Interviewer: An arginine sits in a loop of our target, a bacterial DUF433 domain-containing protein, where a nanobody's CDR3 meets it. Numbering runs sequentially along each chain, with no antibody scheme.

The target is: MNWKAHIYSNPKILLGKPVIQGTRISVEFVLGLFSEGWTQQQILENYPTLNAKSIQAVFAFAAE

The starting nanobody is: EVQLVESGGGLVQAGGSLRLSCAASGFTFILFVFDWYRQAPGKQRVVVASIDGLGFTAYSNSVKGRFTISRDNAKNTVYLQMNSLKPEDTAVYYCAAGHFWSPDDDNLYWGQGTQVTVSS

In silico complex, binder last:
Amino acid sequence: MNWKAHIYSNPKILLGKPVIQGTRISVEFVLGLFSEGWTQQQILENYPTLNAKSIQAVFAFAAE
Amino acid sequence: EVQLVESGGGLVQAGGSLRLSCAASGFTFILFVFDWYRQAPGKQRVVVASIDGLGFTAYSNSVKGRFTISRDNAKNTVYLQMNSLKPEDTAVYYCAAGHFWSPDDDNLYWGQGTQVTVSS
């Protein structure tokens, strides 16, 4: 999966931490939700700007 | 009704410490990323610290190791603990809040600012 279509950095957003495009939601934040026991379905229900491809991109980014 | 109110600014000698507070109201606090910006005289306003809804933080290189951003979700308050202050830290410090799905800096809510002056 090419995460570069979904994840970018802007120094003015979280000091350049990688975020999901169009949001202030960081890769770190999404991984944090999983670590607290959230499922993908719970994340998508509570963060309507995210989709399955956004979450795939988070994991693809973290794997590199 | 979104309001951000900064406090805690003042005059301090180099090497000293100050703690800034930003009281937030009028929105669901956990859904916002909070930033501290500063603007020195004649300079652009720049971000120095950020904190997200889970408490993950980021700092500019100029303040890393000296400043600590934190949030108290029960009090809807964000703090900036500033240690080892230097004259170049002199600026107006602004609290800013950005909603998770509003990434543009033009959509930030801003406080009025609090002056920090560091003398030698």

How do they fit together?

Designer: The structures and binding effects here are all computed, and none is measured. The binder's CDR3 backbone hydrogen-bonds to that arginine, Arg24. CDR2 lies against the target helix carrying Glu28, Phe29, Gly32 and Leu33, and also reaches the loop with Leu14, Leu15 and Lys17. Each variant is built on the best design so far, the template.

Interviewer: Asp52 in CDR2 only grazes the target's Leu14, Ser26 and Phe29. What does Asp52→Val do?

Designer: It is predicted to diminish binding, so Asp52 stays. The variant has no reliable modelled placement on the target, which leaves the cause open.

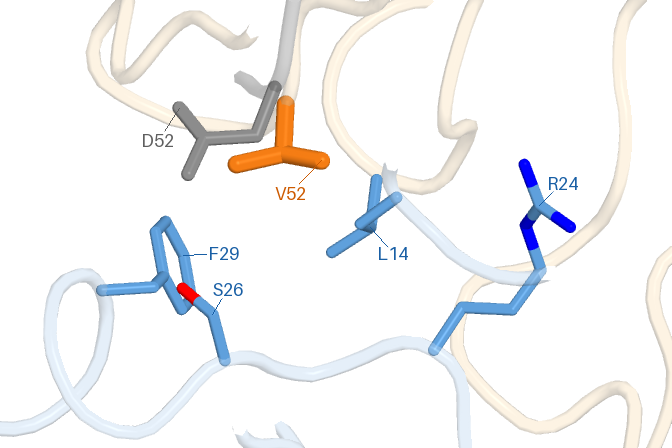
Asp52→Val, with the old side chain gray, the new one orange, and target residues Leu14, Arg24, Ser26 and Phe29 blue. Here and below, any dashes link polar atoms that lie close in one sampled model; the text follows the consensus of the predictions, so the two can differ.

Interviewer: Phe100 in CDR3 forms a backbone-to-backbone hydrogen bond with target Arg24 and rests against Ile25, Phe29 and Tyr47. What about Phe100→Leu?

Designer: Predicted affinity increases greatly, and this becomes the template. Leucine keeps those contacts and also packs against Arg24. A smaller, aliphatic side chain probably fits this largely hydrophobic patch more comfortably than a rigid ring.

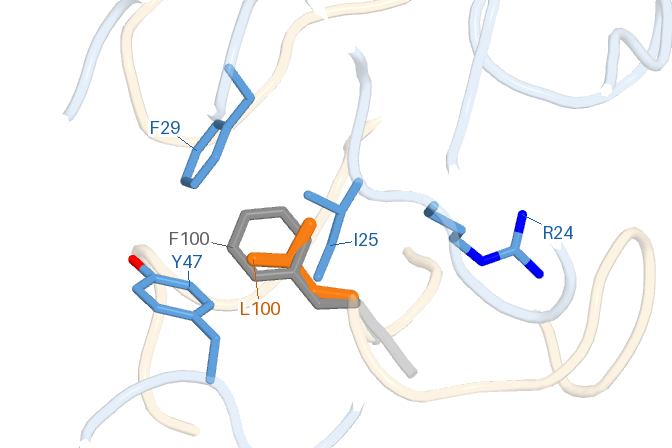
Phe100→Leu beside target Arg24, Ile25, Phe29 and Tyr47.

Interviewer: And Phe56→Asn in CDR2, where the ring covers target Glu28, Phe29 and Gly32?

Designer: Predicted binding is about the same, and the template stands. Of those residues, asparagine touches only Glu28, while binder Asp105 gains a salt bridge to target Lys12. Either the ring contributes little or the bridge offsets its loss.

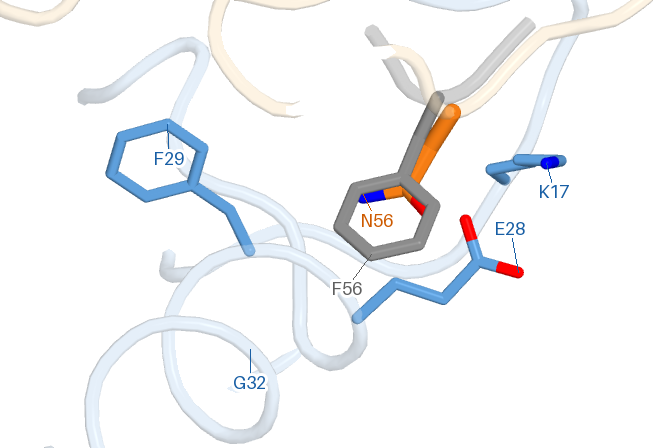
Phe56→Asn with target Lys17, Glu28, Phe29 and Gly32.

Interviewer: Leu108 in CDR3 makes only glancing contact with target Arg24. How does Leu108→Trp fare?

Designer: Predicted affinity decreases sharply, so leucine remains. No trustworthy bound arrangement emerges. The bulky indole might disturb the shape of CDR3, but there are no contacts to support that guess.

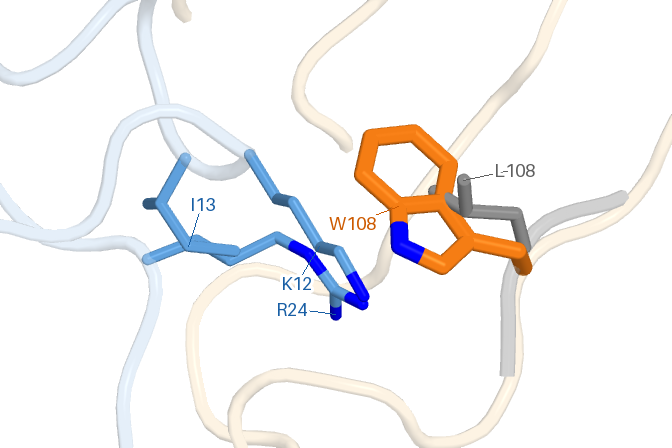
Leu108→Trp near target Lys12, Ile13 and Arg24.

Interviewer: Pro103 in CDR3 brushes target Gly22 and Arg24. What happens with Pro103→Asp?

Designer: The mutation is predicted to boost binding and is carried forward. Aspartate hydrogen-bonds to target Tyr8, bonds to the Gly22 backbone through both its side chain and its own backbone, and sits against Gly22 and Thr23. Proline has neither a backbone NH nor a polar side chain, which likely explains the gain. Elsewhere, binder Asp105 forms a salt bridge with target Lys12, and binder Trp101 loses contact with target Tyr47.

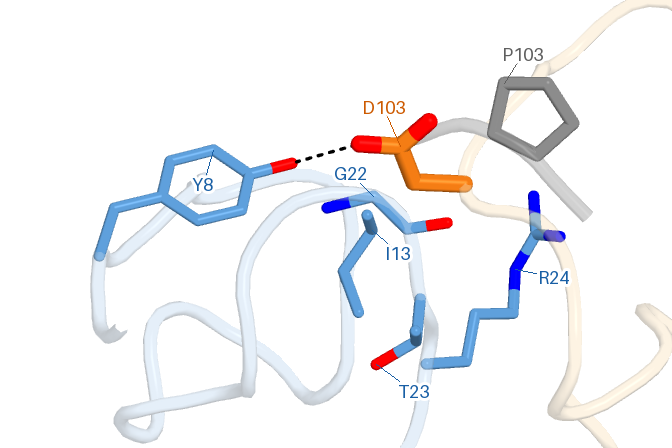
Pro103→Asp among target Tyr8, Ile13, Gly22, Thr23 and Arg24.

Interviewer: Thr57 in CDR2 hydrogen-bonds through its backbone to target Lys17. What comes of Thr57→Ala?

Designer: Predicted affinity hardly moves, and threonine is kept. Alanine makes the same bond, as one would expect of a main-chain contact.

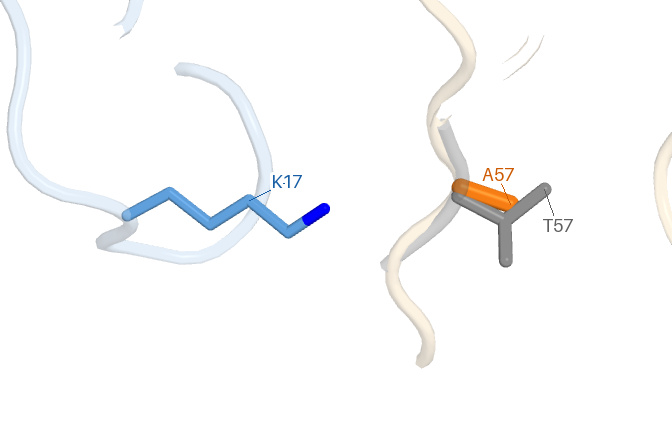
Thr57→Ala next to target Lys17.

Interviewer: In the current template, binder Asp52 rests on target Phe29. What does Asp52→Trp give?

Designer: A large decrease in predicted affinity, so it is dropped. Tryptophan touches target Leu14, Lys17, Ser26 and Glu28, and hydrogen-bonds to Ser26. But the binder's Leu54, Thr57 and Asp105 lose their respective interactions with the target's Leu33, Lys17 and Lys12. The big ring seems to win its own contacts by displacing others.

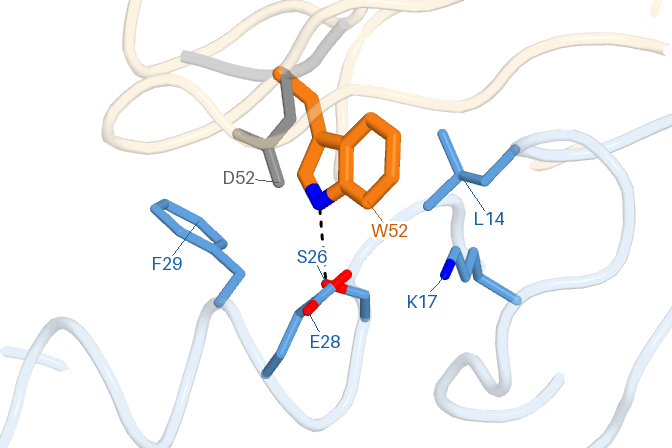
Asp52→Trp with target Leu14, Lys17, Ser26, Glu28 and Phe29.

Interviewer: How about Asp104→Glu in CDR3, where the backbone hydrogen-bonds to target Arg24?

Designer: Modelled binding stays level, and the template is unchanged. Glutamate preserves the backbone bond and the charge, and its extra length apparently finds nothing useful.

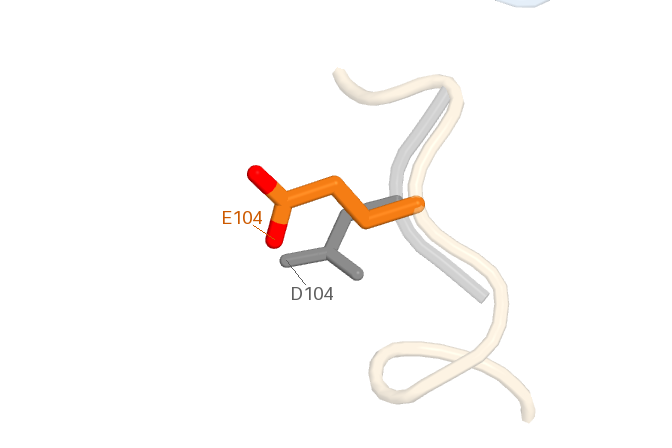
Asp104→Glu, with no target residue near enough to draw.

Interviewer: Gly53 in CDR2 lies just within reach of target Phe29. What is the effect of Gly53→Ile?

Designer: It is predicted to diminish binding severely, so glycine stays. Isoleucine meets target Phe29 and Tyr47, and binder Trp101 gains a hydrogen bond to target Thr49. However, the binder's Asp52, Leu54 and Ala58 come away from the target's Phe29, Gly32 and Lys17, respectively. CDR2 may need glycine's small size or backbone freedom to seat itself.

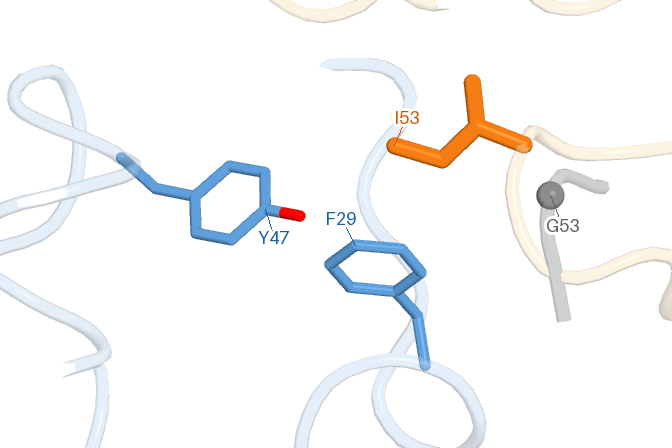
Gly53→Ile beside target Phe29 and Tyr47.

Interviewer: Binder Leu100 nestles among target Arg24, Ile25, Phe29 and Tyr47. Where does Leu100→Arg lead?

Designer: Predicted affinity decreases steeply, and leucine is retained. Arginine keeps the backbone bond to Arg24, touches Ile25 and Tyr47, and hydrogen-bonds to Tyr47, but no longer packs against Arg24 or Phe29. A positive charge is probably costly in a hydrophobic patch next to the target's own arginine.

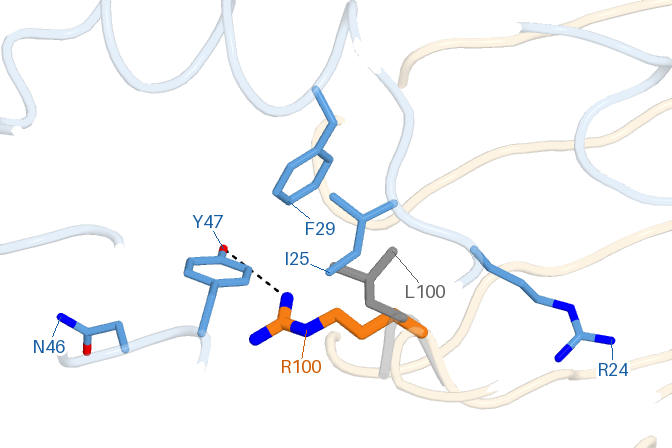
Leu100→Arg among target Arg24, Ile25, Phe29, Asn46 and Tyr47.

Interviewer: Trp101 in CDR3 lies against target Pro48 and Thr49. What about Trp101→Phe?

Designer: Predicted affinity increases, making this the new template. Phenylalanine holds on to Pro48 and Thr49 and adds target Tyr47. The smaller ring plausibly settles closer to this loop while still offering an aromatic face.

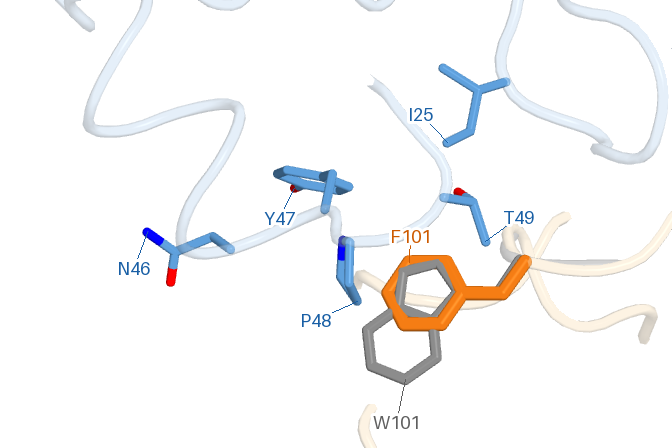
Trp101→Phe with target Ile25, Asn46, Tyr47, Pro48 and Thr49.

Interviewer: Binder Phe56 now touches target Glu28 and Gly32. How does Phe56→Asn fare on this template?

Designer: There is no appreciable change in predicted binding, so phenylalanine remains. Asparagine keeps only Glu28. No new salt bridge appears this time, which suggests that the ring itself adds little.

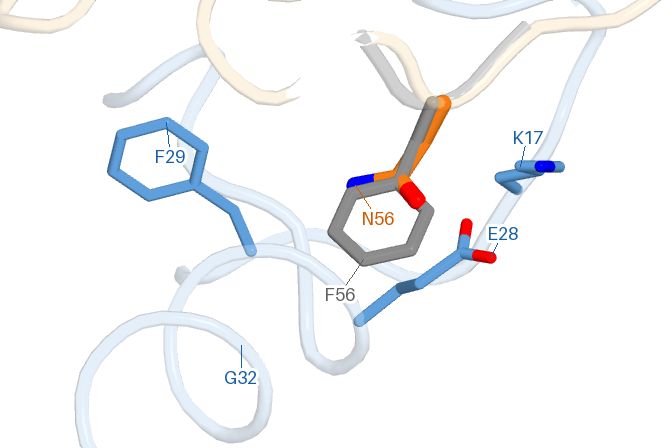
Phe56→Asn near target Lys17, Glu28, Phe29 and Gly32.

Interviewer: His99 in CDR3 is only lightly in touch with target Arg24 at this stage. And His99→Ser?

Designer: Computed affinity is much the same, and histidine stays. Serine hydrogen-bonds to Arg24 through its backbone, as histidine does in the starting design, so that bond seems not to require either side chain in particular.

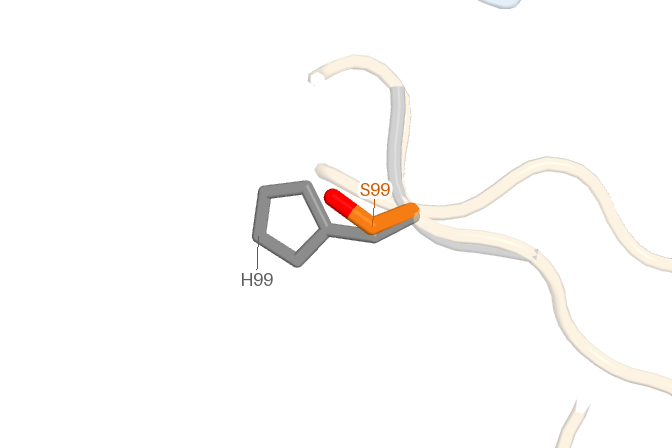
His99→Ser, with no target residue within drawing range.

Interviewer: Binder Thr57 still has its backbone bond to target Lys17. What does Thr57→Ala do here?

Designer: It is again neutral for predicted binding and is not adopted. The bond persists, so threonine's hydroxyl appears dispensable.

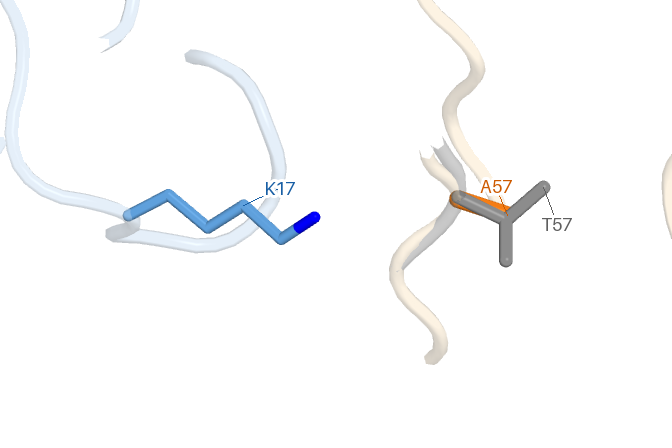
Thr57→Ala alongside target Lys17.

Interviewer: What about Leu100→Val, replacing the binder leucine that contacts target Arg24, Ile25, Phe29 and Tyr47?

Designer: Predicted affinity holds roughly steady, and the template keeps leucine. Valine retains the backbone bond and all the packing except Phe29, while binder Asp52 ends up near the like-charged target Glu28. Given the phenylalanine and arginine results, a compact aliphatic group seems to matter more than reaching Phe29.

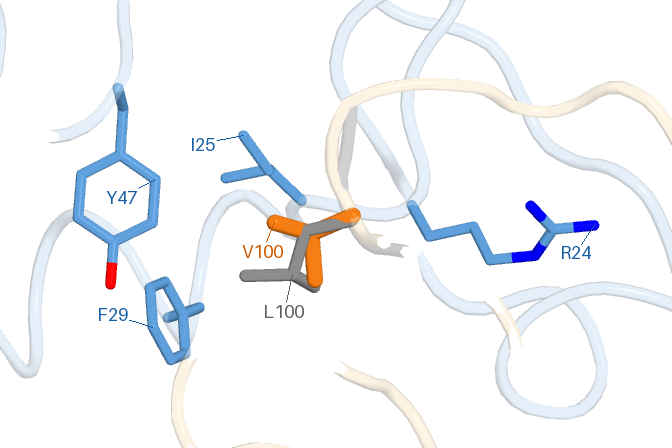
Leu100→Val beside target Arg24, Ile25, Phe29 and Tyr47.

Interviewer: Binder Asp104 continues to offer its backbone to target Arg24. How does Asp104→Glu turn out now?

Designer: The two designs are about even in predicted binding, so aspartate stays. The backbone bond survives, but binder Asp105 loses the salt bridge it makes with Arg24 in this template. That bridge may be worth little.

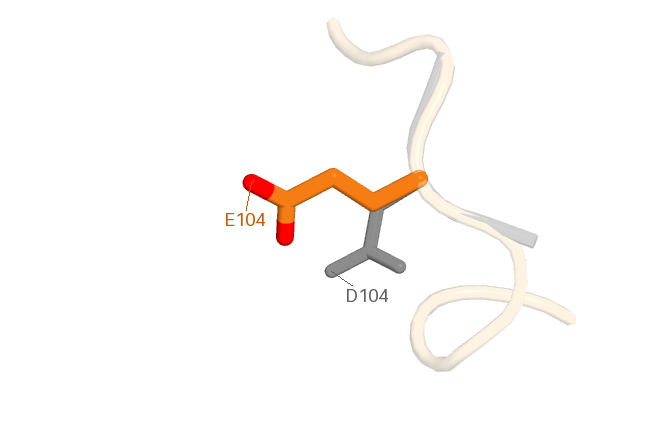
Asp104→Glu, with no target residue close enough to appear.

Interviewer: Back in CDR2, Gly53 skims target Phe29. What happens with Gly53→Met?

Designer: Predicted affinity decreases greatly, and the variant is set aside. Methionine rests on Phe29, and binder Phe101 reaches target Ile25, but the binder's Asp52, Ala58 and Leu100 lose their respective packing against the target's Phe29, Lys17 and Arg24. A flexible side chain thus does much what branched isoleucine does, suggesting that this position cannot accommodate bulk.

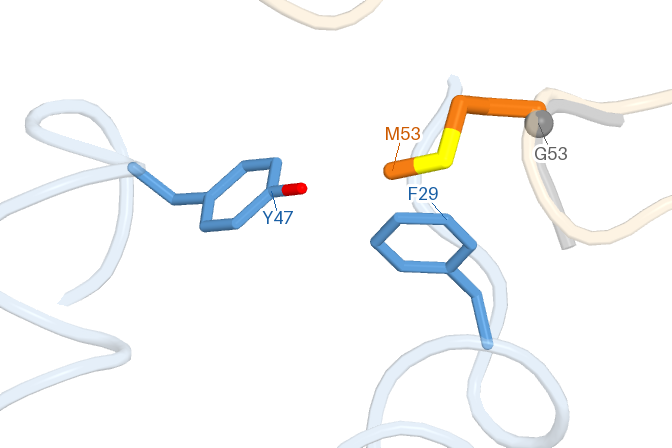
Gly53→Met next to target Phe29 and Tyr47.

Interviewer: Tyr59 in CDR2 has marginal contact with target Leu15. What does Tyr59→Trp bring?

Designer: It is predicted to diminish binding, so tyrosine is kept. Tryptophan's contact with Leu15 is just as faint, and binder Asp105 loses its salt bridge to target Arg24. Since Asp104→Glu loses that bridge without a clear cost, the contacts do not really explain this result.

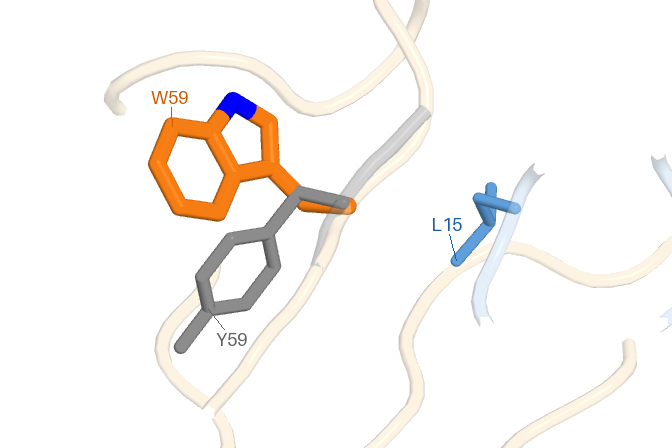
Tyr59→Trp near target Leu15.

Interviewer: Which design comes out best overall?

Designer: The one carrying Phe100→Leu, Trp101→Phe and Pro103→Asp. Its predicted affinity is far above that of the starting nanobody, and its interface is modelled with confidence.

Its sequence is: EVQLVESGGGLVQAGGSLRLSCAASGFTFILFVFDWYRQAPGKQRVVVASIDGLGFTAYSNSVKGRFTISRDNAKNTVYLQMNSLKPEDTAVYYCAAGHLFSDDDDNLYWGQGTQVTVSS

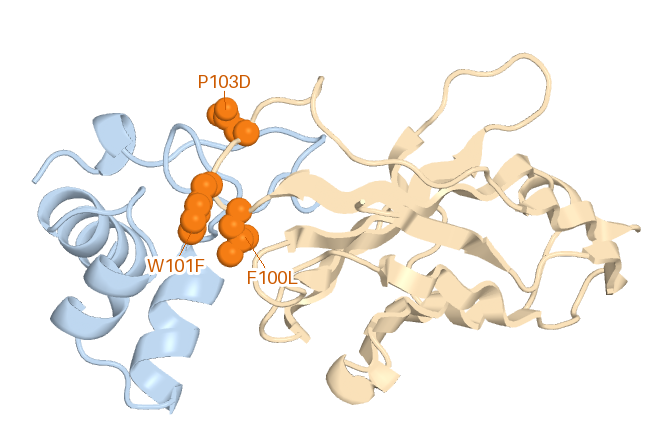
The whole final complex, with the target pale blue, the binder pale orange, and the side chains that differ from the start as orange spheres.

Interviewer: So what does this target want from a binder?

Designer: The predictions favor a CDR3 that holds target Arg24 through the backbone of binder positions 100, 102 and 104. Position 100 is best given a compact aliphatic side chain, leucine or valine, against target Ile25 and Tyr47. At 101, phenylalanine suits the target loop from Tyr47 to Thr49, and at 103, aspartate supplies hydrogen bonds to target Tyr8 and Gly22.

In CDR2, they favor keeping Asp52, Gly53 and Tyr59, with Leu54 on the target helix and Ala58 against target Leu15 and Lys17. Binder positions 56, 57, 99 and 104 tolerate the substitutions tried.

They argue against arginine or phenylalanine at 100, bulk at 53, valine or tryptophan at 52, and tryptophan at 59 or 108. At 52 and 53 especially, a larger side chain can add contacts of its own while costing the binder those around it.